The target is an RNA polymerase sigma factor from the Terrabacteria group.

Target sequence: MGEEQPGSPASRDRVRFTTLWDDFGGRVFAYACRHVDHHTAQEVVSETFLVAWRRLPEVPDEALPWLLVVARNTMSNHRRTDRRRDALTEKMARIEQVAGSAPGADITVTDRAEVLAALAALTSTEREALLLTAWDGLSAAEAARVVGCSVPAMHVRLFRARRRMRTEAATESTTSTPLRVVPQPRSIR

Starting nanobody, numbered sequentially: QVQLQESGGGLVQAGGSLRLSCTTSGRTSGIRALSWFRQAPGEEREFVGAIMLKFGPTYYADSVKGRFTISRDNAKNTFYLQMNSLKTEDTAVYYCAAAKKASFDFSPDDVDYWGQGTQVTVSS

In silico complex, binder last:
């Protein structure tokens, strides 16, 4: 009866791949759900991690940006389902986490619906730029690689996204609080 | 400490369908994949298909793609292999299996827990 030796190359590959799956399977799934329906997102995860398995020596220590590039390429091949009907429930859970640490921390976020409305007002390129950096934790350079744009272009997208998010939040806050009798937000930058 | 019990095997005509069930019990924390293998007389165990428990993606051997489908009923702790368009070469003992490690080489050596097996015979 054959037995794999501990510490063998095959055993180390299985341990490393299991770690990638545990750490990033959910992150890749959430990313895919922003772009395709739930069923297609499961296929994207399956294909992404199959590529990672076959090319395991090429997966860098900072694996998430690499995995997201593979996932985006996989979704391009699927073209059948576009962002026409997003899985908003899964997006909302991720967006709430991002909104809690958002770049405009001095704005007041009154509820989930206001954050989602502000994100919906962005262009798709601005929204993706913001989510990759704030939600997925990528640097601007890493996000640029995932979407296939230059680093300066990514900075422009992020600037526009952040400005538009502040404008949408200010507009909703102004509309919803014309008569203020409670302590006002004190943050001035 | 995981127990797996297959059911649903039997004799079926070529072109027919059969559904196998695998009931899981015991401590299933740490299980990352549930899978089906099969073994024809005189051959090694062969991978048929798997479901990765987190998020539910499935993967199938090329020989069964499009004919076999894996599904789960979490309320009953049961997963299924729906086998359609059966061929005589599908004749084998079918085993359900559980693995703690994730991998896509699907070797029998990566399986941590095996069921007892159920015979599927496809007649011409």
């Amino acid at each position: 009866m054959g037995e794999e030796q501990p510490g063998s190359p095959a055993s180390r590959d299985r341990v490393r791949f299991t770690t990638l799956w545990d750490d990033f399977g959910g992150r890749v799934f959430a990313y895919a759900c922003r772009h395709v329906d739930h069923h297609t997102a499961q296929e994207v995860v399956s294909e992404t991690f199959l590529v990672a398995w076959r090319r395991l020596p090429e997966v860098p220590d900072e694996a998430l940006p690499w995995l997201l590039v593979v996932a985006r390429n996989t979704m391009s091949n699927h073209r059948r389902t576009d962002r026409r009907r997003d899985a908003l429930t899964e997006k909302m859970a991720r967006i709430e986490q991002v909104a809690g640490s958002a770049p405009g921390a001095d704005i007041t976020v009154t509820d989930r619906a206001e954050v989602l409305a502000a994100l919906a007002a962005l262009t798709s390129t601005e929204r993706e730029a913001l989510l990759l950096t704030a939600w997925d934790g990528l640097s601007a350079a890493e996000a640029a690689r995932v979407v296939g744009c230059s680093v300066p272009a990514m900075h422009v997208r992020l600037f526009r996204a952040r400005r538009r998010m502040r404008t949408e939040a200010a507009t909703e806050s102004t509309t919803s609080t014309p008569l203020r009798v409670v302590p006002q937000p004190r943050s001035i930058r | 400490q995981v127990q797996l019990q297959e059911s649903g095997g039997g004799l079926v005509q070529a072109g027919g369908s059969l559904r196998l069930s695998c009931t899981t019990s015991g401590r299933t924390s740490g299980i990352r994949a549930l899978s089906w293998f099969r073994q024809a007389p005189g051959e090694e165990r062969e991978f048929v298909g798997a479901i990765m428990l987190k998020f539910g993606p499935t993967y199938y051997a090329d020989s069964v793609k499009g004919r076999f489908t894996i599904s789960r009923d979490n309320a009953k702790n049961t997963f299924y292999l729906q086998m359609n368009s059966l061929k005589t070469e599908d004749t084998a003992v079918y085993y359900c299996a559980a693995a703690k490690k994730a991998s896509f080489d699907f070797s029998p050596d990566d399986v941590d827990y095996w069921g007892q097996g159920t015979q599927v015979t496809v007649s011409s």

All structures here are computer models, and the binding effects are predicted from them rather than measured.

Problem: What affinity change is expected with isoleucine in place of the binder's Pro57 and phenylalanine in place of Ser103?

Solution: None to speak of. In CDR2, Ile57 trades the target's Trp21 for Gln42 and Val45, while in CDR3, Phe103 loses target Trp53. Gains and losses may cancel. The starting design remains the reference, the best so far, on which each variant is built.

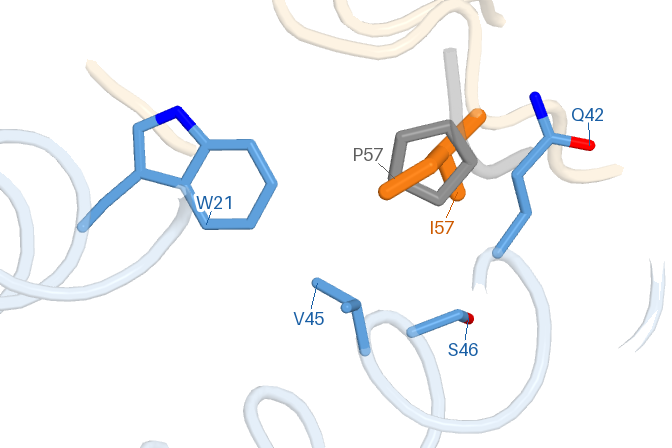
Isoleucine (orange) in place of Pro57 (gray), with target Trp21, Gln42, Val45 and Ser46 (blue). Only one of the repeated predictions is pictured each time, with dashes for its possible hydrogen bonds; some don't hold up in repeat predictions, and the text doesn't count them.

Problem: Would the variant with isoleucine in place of Ala102 bind less well than the reference?

Solution: No, it is predicted to bind better and becomes the reference. Like alanine, Ile102 rests against target Phe17 and Trp21 and makes a backbone hydrogen bond to Thr18. The larger hydrophobic side chain probably covers those aromatic rings more fully.

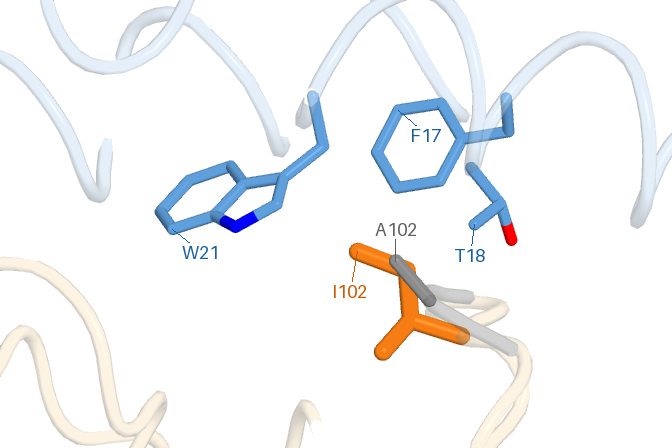
Isoleucine in place of Ala102, with target Phe17, Thr18 and Trp21.

Problem: With threonine in place of Ser107, does the binder attach better than before?

Solution: No, about as before in the model, so the reference stands. Neither side chain at this CDR3 position touches the target consistently, which may explain why an extra methyl group matters little.

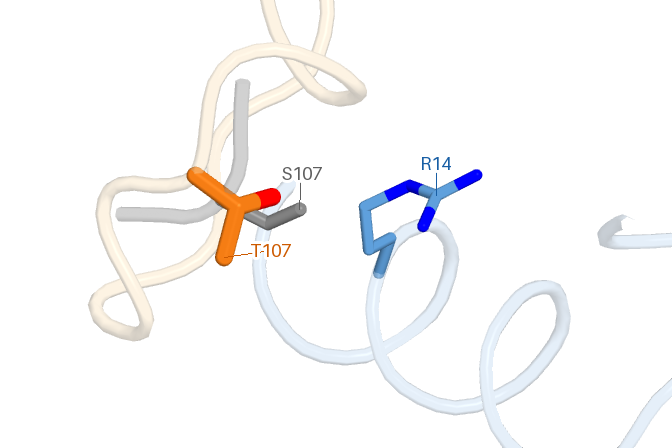
Threonine in place of Ser107, with target Arg14.

Problem: What happens when the binder carries tryptophan in place of Phe55 and leucine in place of Ile102?

Solution: Predicted binding stays level, and neither mutation is kept. Trp55 still lies against target Gly25, Gly26 and Phe29 and adds Trp21, while Leu102 repeats isoleucine's contacts. Both sites seem to accept a similar hydrophobic side chain.

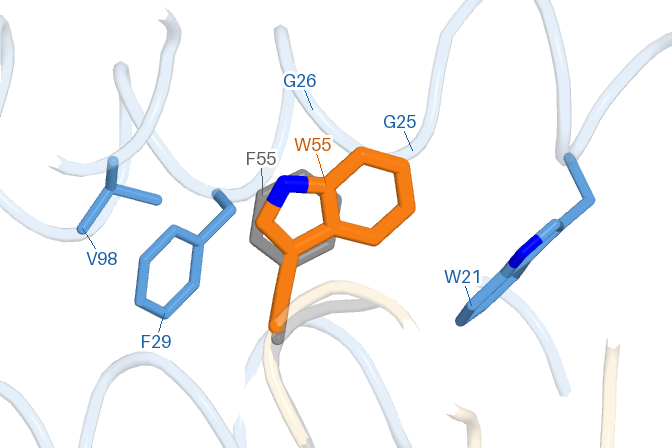
Tryptophan in place of Phe55, with target Trp21, Gly25, Gly26 and Phe29.

Problem: Would threonine in place of the binder's Gly56, with serine in place of Lys101, be a gain or a loss?

Solution: Neither, by prediction, so both are dropped. Thr56 turns a glancing contact with target Gln42 into a hydrogen bond, and Ser101, like lysine, only grazes the target. The binder's Asp105 loses its salt bridge to target Arg14, perhaps offsetting the new bond.

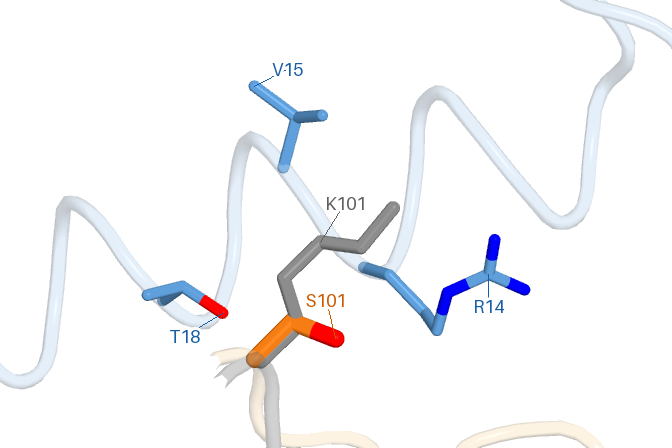
Serine in place of Lys101, with target Arg14, Val15 and Thr18.

Problem: What affinity change is expected with arginine in place of the binder's Lys101 and glycine in place of Asp105?

Solution: Hardly any, and the reference stays. Arg101 sits closer against target Val15, while Gly105 gives up the salt bridge to Arg14. Either the effects balance or that bridge contributes little.

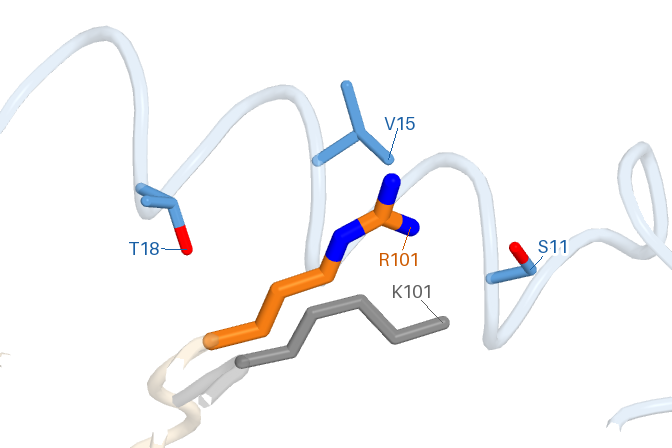
Arginine in place of Lys101, with target Ser11, Val15 and Thr18.

Problem: Would the variant with leucine in place of Lys101 and valine in place of Asp110 bind less well?

Solution: No, it is predicted to bind better, and both mutations carry forward. Leu101 settles against target Val15 and Thr18, which lysine only brushes. Val110 stays against target Arg14 without aspartate's salt bridge. Nonpolar contact may suit this patch, though neither mutation can be credited alone.

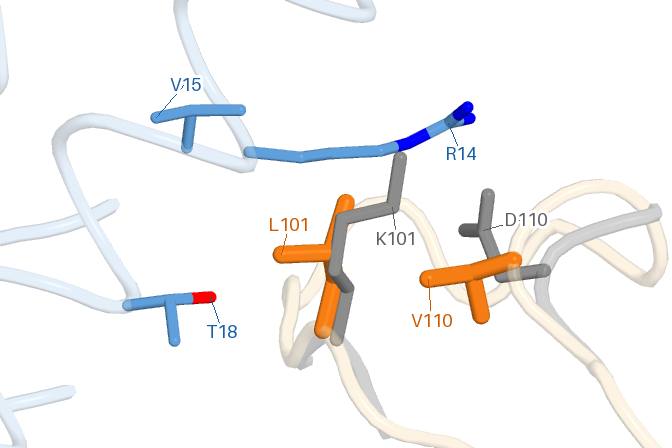
Leucine in place of Lys101 and valine in place of Asp110, with target Arg14, Val15 and Thr18.

Problem: With serine in place of Ile102, does the binder attach better than before?

Solution: No, far less well in the model, so Ile102 stays. Serine keeps the same partners, but the binder's Phe55 and Pro57 lose target Trp21. A small polar side chain probably suits the aromatic Phe17 and Trp21 poorly.

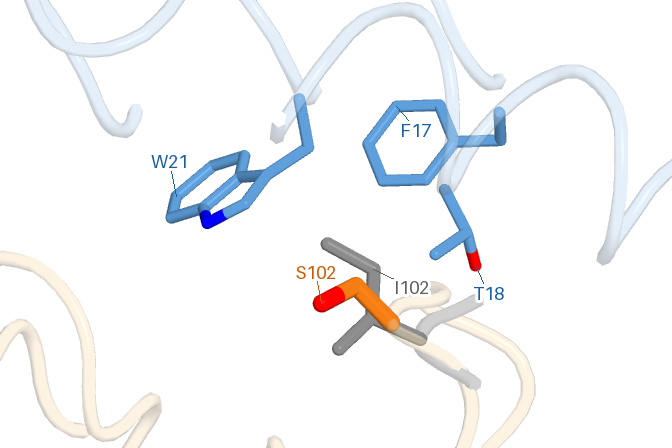
Serine in place of Ile102, with target Phe17, Thr18 and Trp21.

Problem: What happens when the binder carries phenylalanine in place of Ser103, this time alone?

Solution: Predicted binding deteriorates, and serine stays. Ser103 touches target Arg14 and Trp53, whereas phenylalanine keeps only Arg14. The ring may fit poorly, a cost perhaps masked earlier by Ile57 or the different surrounding sequence.

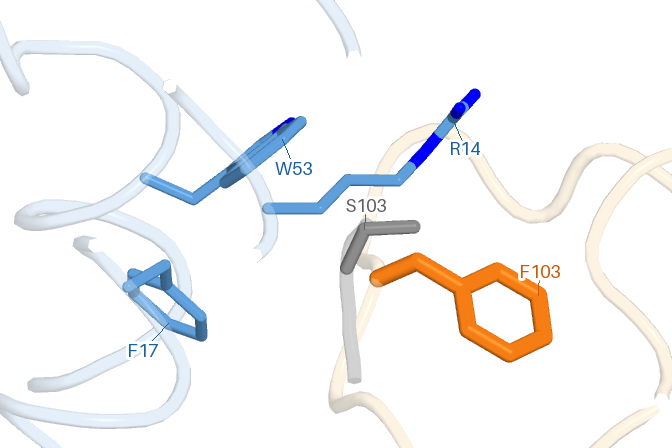
Phenylalanine in place of Ser103, with target Arg14, Phe17 and Trp53.

Problem: Would glutamate in place of the binder's Ser103, with tyrosine in place of Asp105, be a gain or a loss?

Solution: A large predicted loss, so neither is kept. Glu103 gains a salt bridge to target Arg14 as Tyr105 loses one. The binder's Leu101 and Phe104 lose target Val15 and Phe49 respectively, suggesting that the two larger residues disturb the loop's fit.

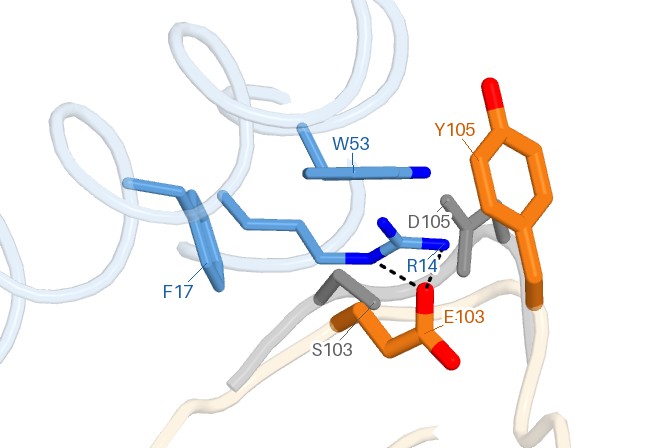
Glutamate in place of Ser103 and tyrosine in place of Asp105, with target Arg14, Phe17 and Trp53.

Problem: What affinity change is expected with alanine in place of the binder's Leu101?

Solution: Essentially none, and leucine remains. Alanine loses target Val15 and only skims Thr18, so leucine's packing seems dispensable. The earlier gain may owe more to Val110 or to removing lysine.

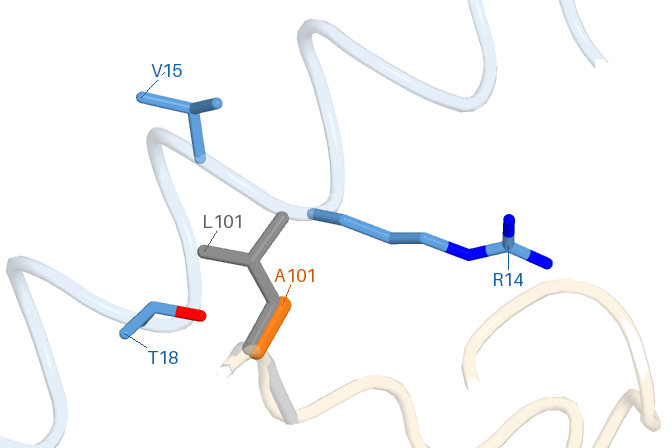
Alanine in place of Leu101, with target Arg14, Val15 and Thr18.

Problem: Would the variant with leucine in place of Lys54 and tyrosine in place of Phe104 bind less well?

Solution: Yes, far less well by prediction, and it is discarded. In the reference, Lys54 grazes target Trp21, and Phe104 sits among target Phe17, Phe49, Leu50 and Trp53. Burying a hydroxyl in that hydrophobic pocket could be costly, but the variant cannot be placed reliably, so the cause is uncertain.

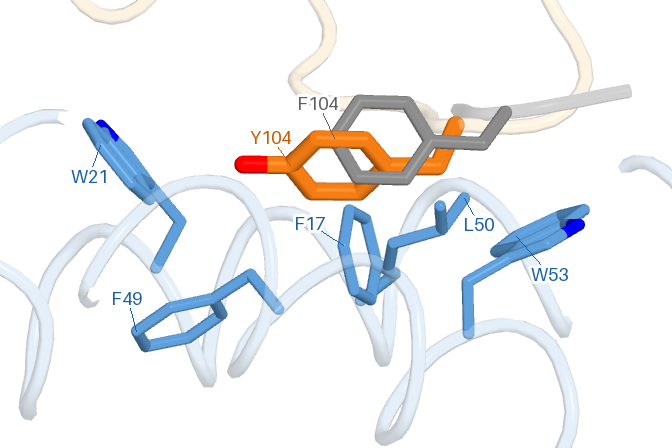
Tyrosine in place of Phe104, laid onto the reference pose, with target Phe17, Phe49, Leu50 and Trp53.

Problem: With methionine in place of Ala33 and leucine in place of Phe104, does the binder attach better?

Solution: Yes, according to the model, and this becomes the reference. Leu104 keeps phenylalanine's pocket partners, while position 33 in CDR1 has no stable target contact before or after. The binder's Pro57 gains target Val45, and its Tyr59 gains a hydrogen bond to target Ser46. Leucine may seat the binder better, though an indirect effect of methionine is possible.

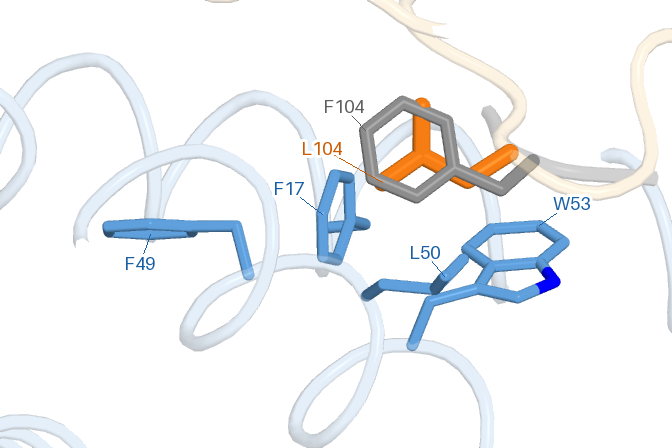
Leucine in place of Phe104, with target Phe17, Phe49, Leu50 and Trp53.

Problem: What happens when the binder carries tryptophan in place of Tyr59?

Solution: Predicted binding stays level, so tyrosine remains. Trp59 keeps the contacts with target Ser46, adds a hydrogen bond there and reaches Leu50. The contacts do not explain the lack of benefit.

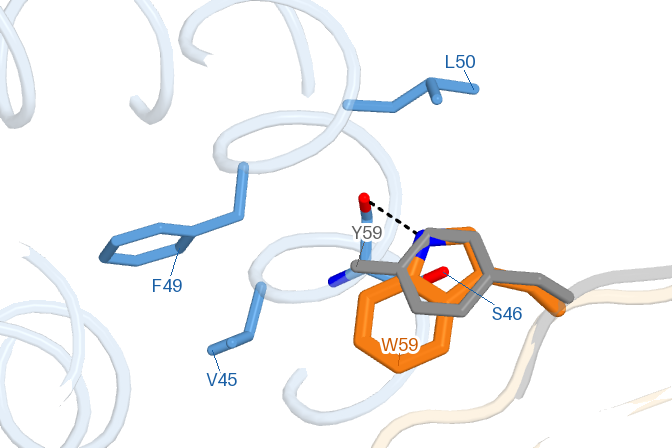
Tryptophan in place of Tyr59, with target Val45, Ser46, Phe49 and Leu50.

Problem: Would lysine in place of the binder's Arg32, with aspartate in place of Ser103, be a gain or a loss?

Solution: Neither is predicted, and the reference holds. Lys32 preserves the salt bridge to target Asp22. Asp103 turns a hydrogen bond with target Arg14 into a salt bridge, but the binder's Leu104 loses target Phe49, possibly cancelling any benefit.

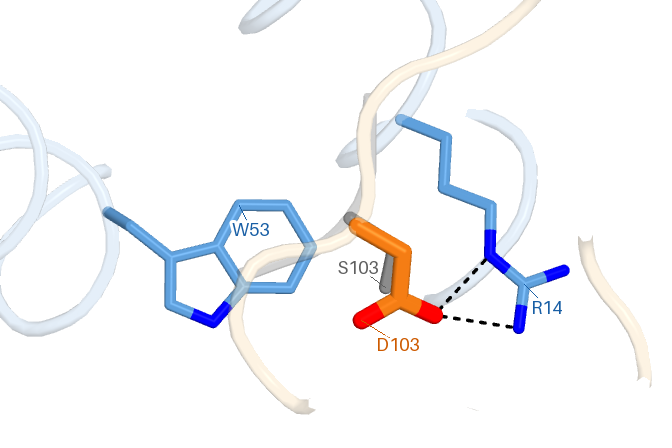
Aspartate in place of Ser103, with target Arg14 and Trp53.

Problem: What affinity change is expected with tryptophan in place of both the binder's Leu104 and Asp109?

Solution: A large decrease, so both are dropped. Trp104 touches the same pocket residues, position 109 shifts from target Met1 to Glu4, and the binder's Tyr59 loses its hydrogen bond to target Ser46. Tryptophan may overfill the pocket, but either mutation could be responsible.

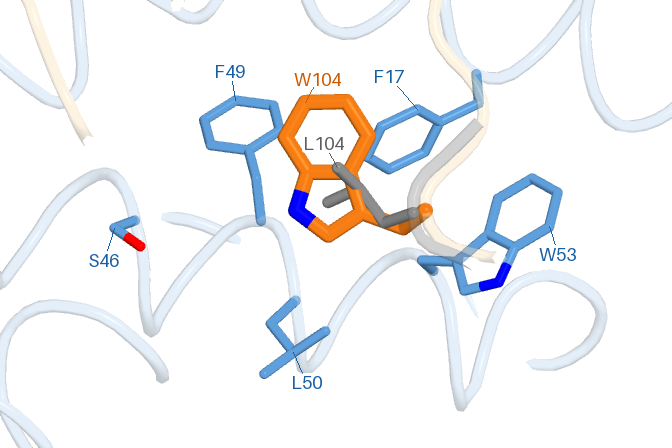
Tryptophan in place of Leu104, with target Phe17, Ser46, Phe49, Leu50 and Trp53.

Problem: Would the variant with threonine in place of Phe55 and lysine in place of Tyr59 bind less well?

Solution: Yes, predicted binding is far weaker, and the reference stands. Phe55 normally covers target Trp21, Gly25, Gly26, Phe29 and Val98, and Tyr59 meets target Ser46. Removing both rings probably costs CDR2 much of its packing, though the variant yields no dependable structure of the complex to check.

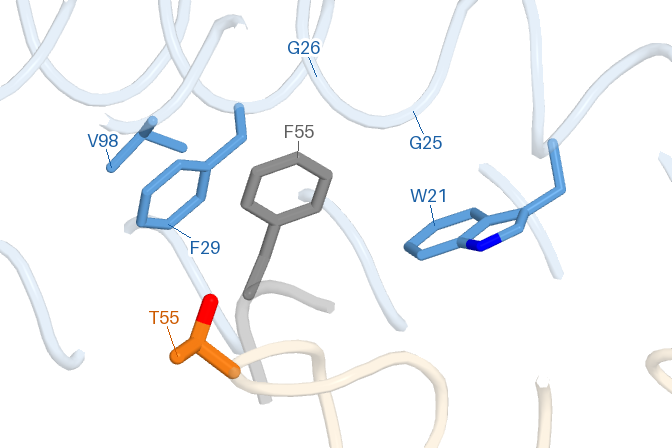
Threonine in place of Phe55, laid onto the reference pose, with target Trp21, Gly25, Gly26, Phe29 and Val98.

The best design carries Met33, Leu101, Ile102, Leu104 and Val110. It is predicted to bind far better than the start, with moderate confidence in its modelled interface.

Final sequence: QVQLQESGGGLVQAGGSLRLSCTTSGRTSGIRMLSWFRQAPGEEREFVGAIMLKFGPTYYADSVKGRFTISRDNAKNTFYLQMNSLKTEDTAVYYCAAAKLISLDFSPDVVDYWGQGTQVTVSS

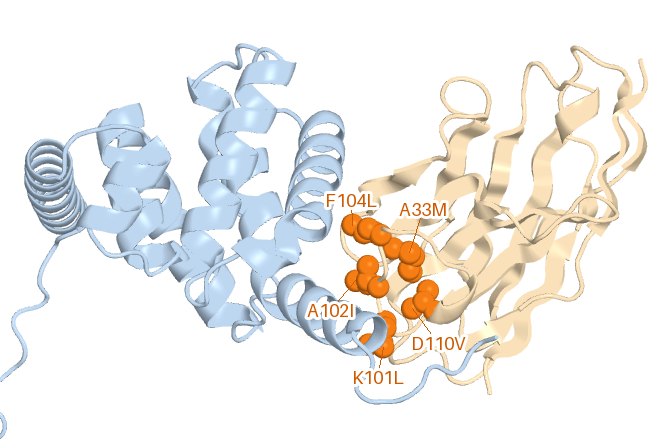
The final complex, target pale blue and binder pale orange, with mutated side chains as orange spheres.

The predictions favor a binder that covers this target's helices with hydrophobic side chains of suitable size. In CDR3, that means isoleucine or probably leucine at 102 against target Phe17 and Trp21, and leucine at 104, tested alongside Met33, in the pocket of target Phe17, Phe49, Leu50 and Trp53. Nonpolar residues at binder positions 101 and 110 are favored together, although 101 can be small.

The better-predicted designs also retain aromatic rings at binder positions 55 and 59, a positive charge at 32 facing target Asp22, and a small residue at 103. Added hydrogen bonds or salt bridges do not reliably help. The predictions argue against serine at 102 and phenylalanine at 103. Less certainly, because the mutations come in pairs, they disfavor tyrosine or tryptophan at 104, enlarging 103 and 105 together, and removing the rings at 55 and 59.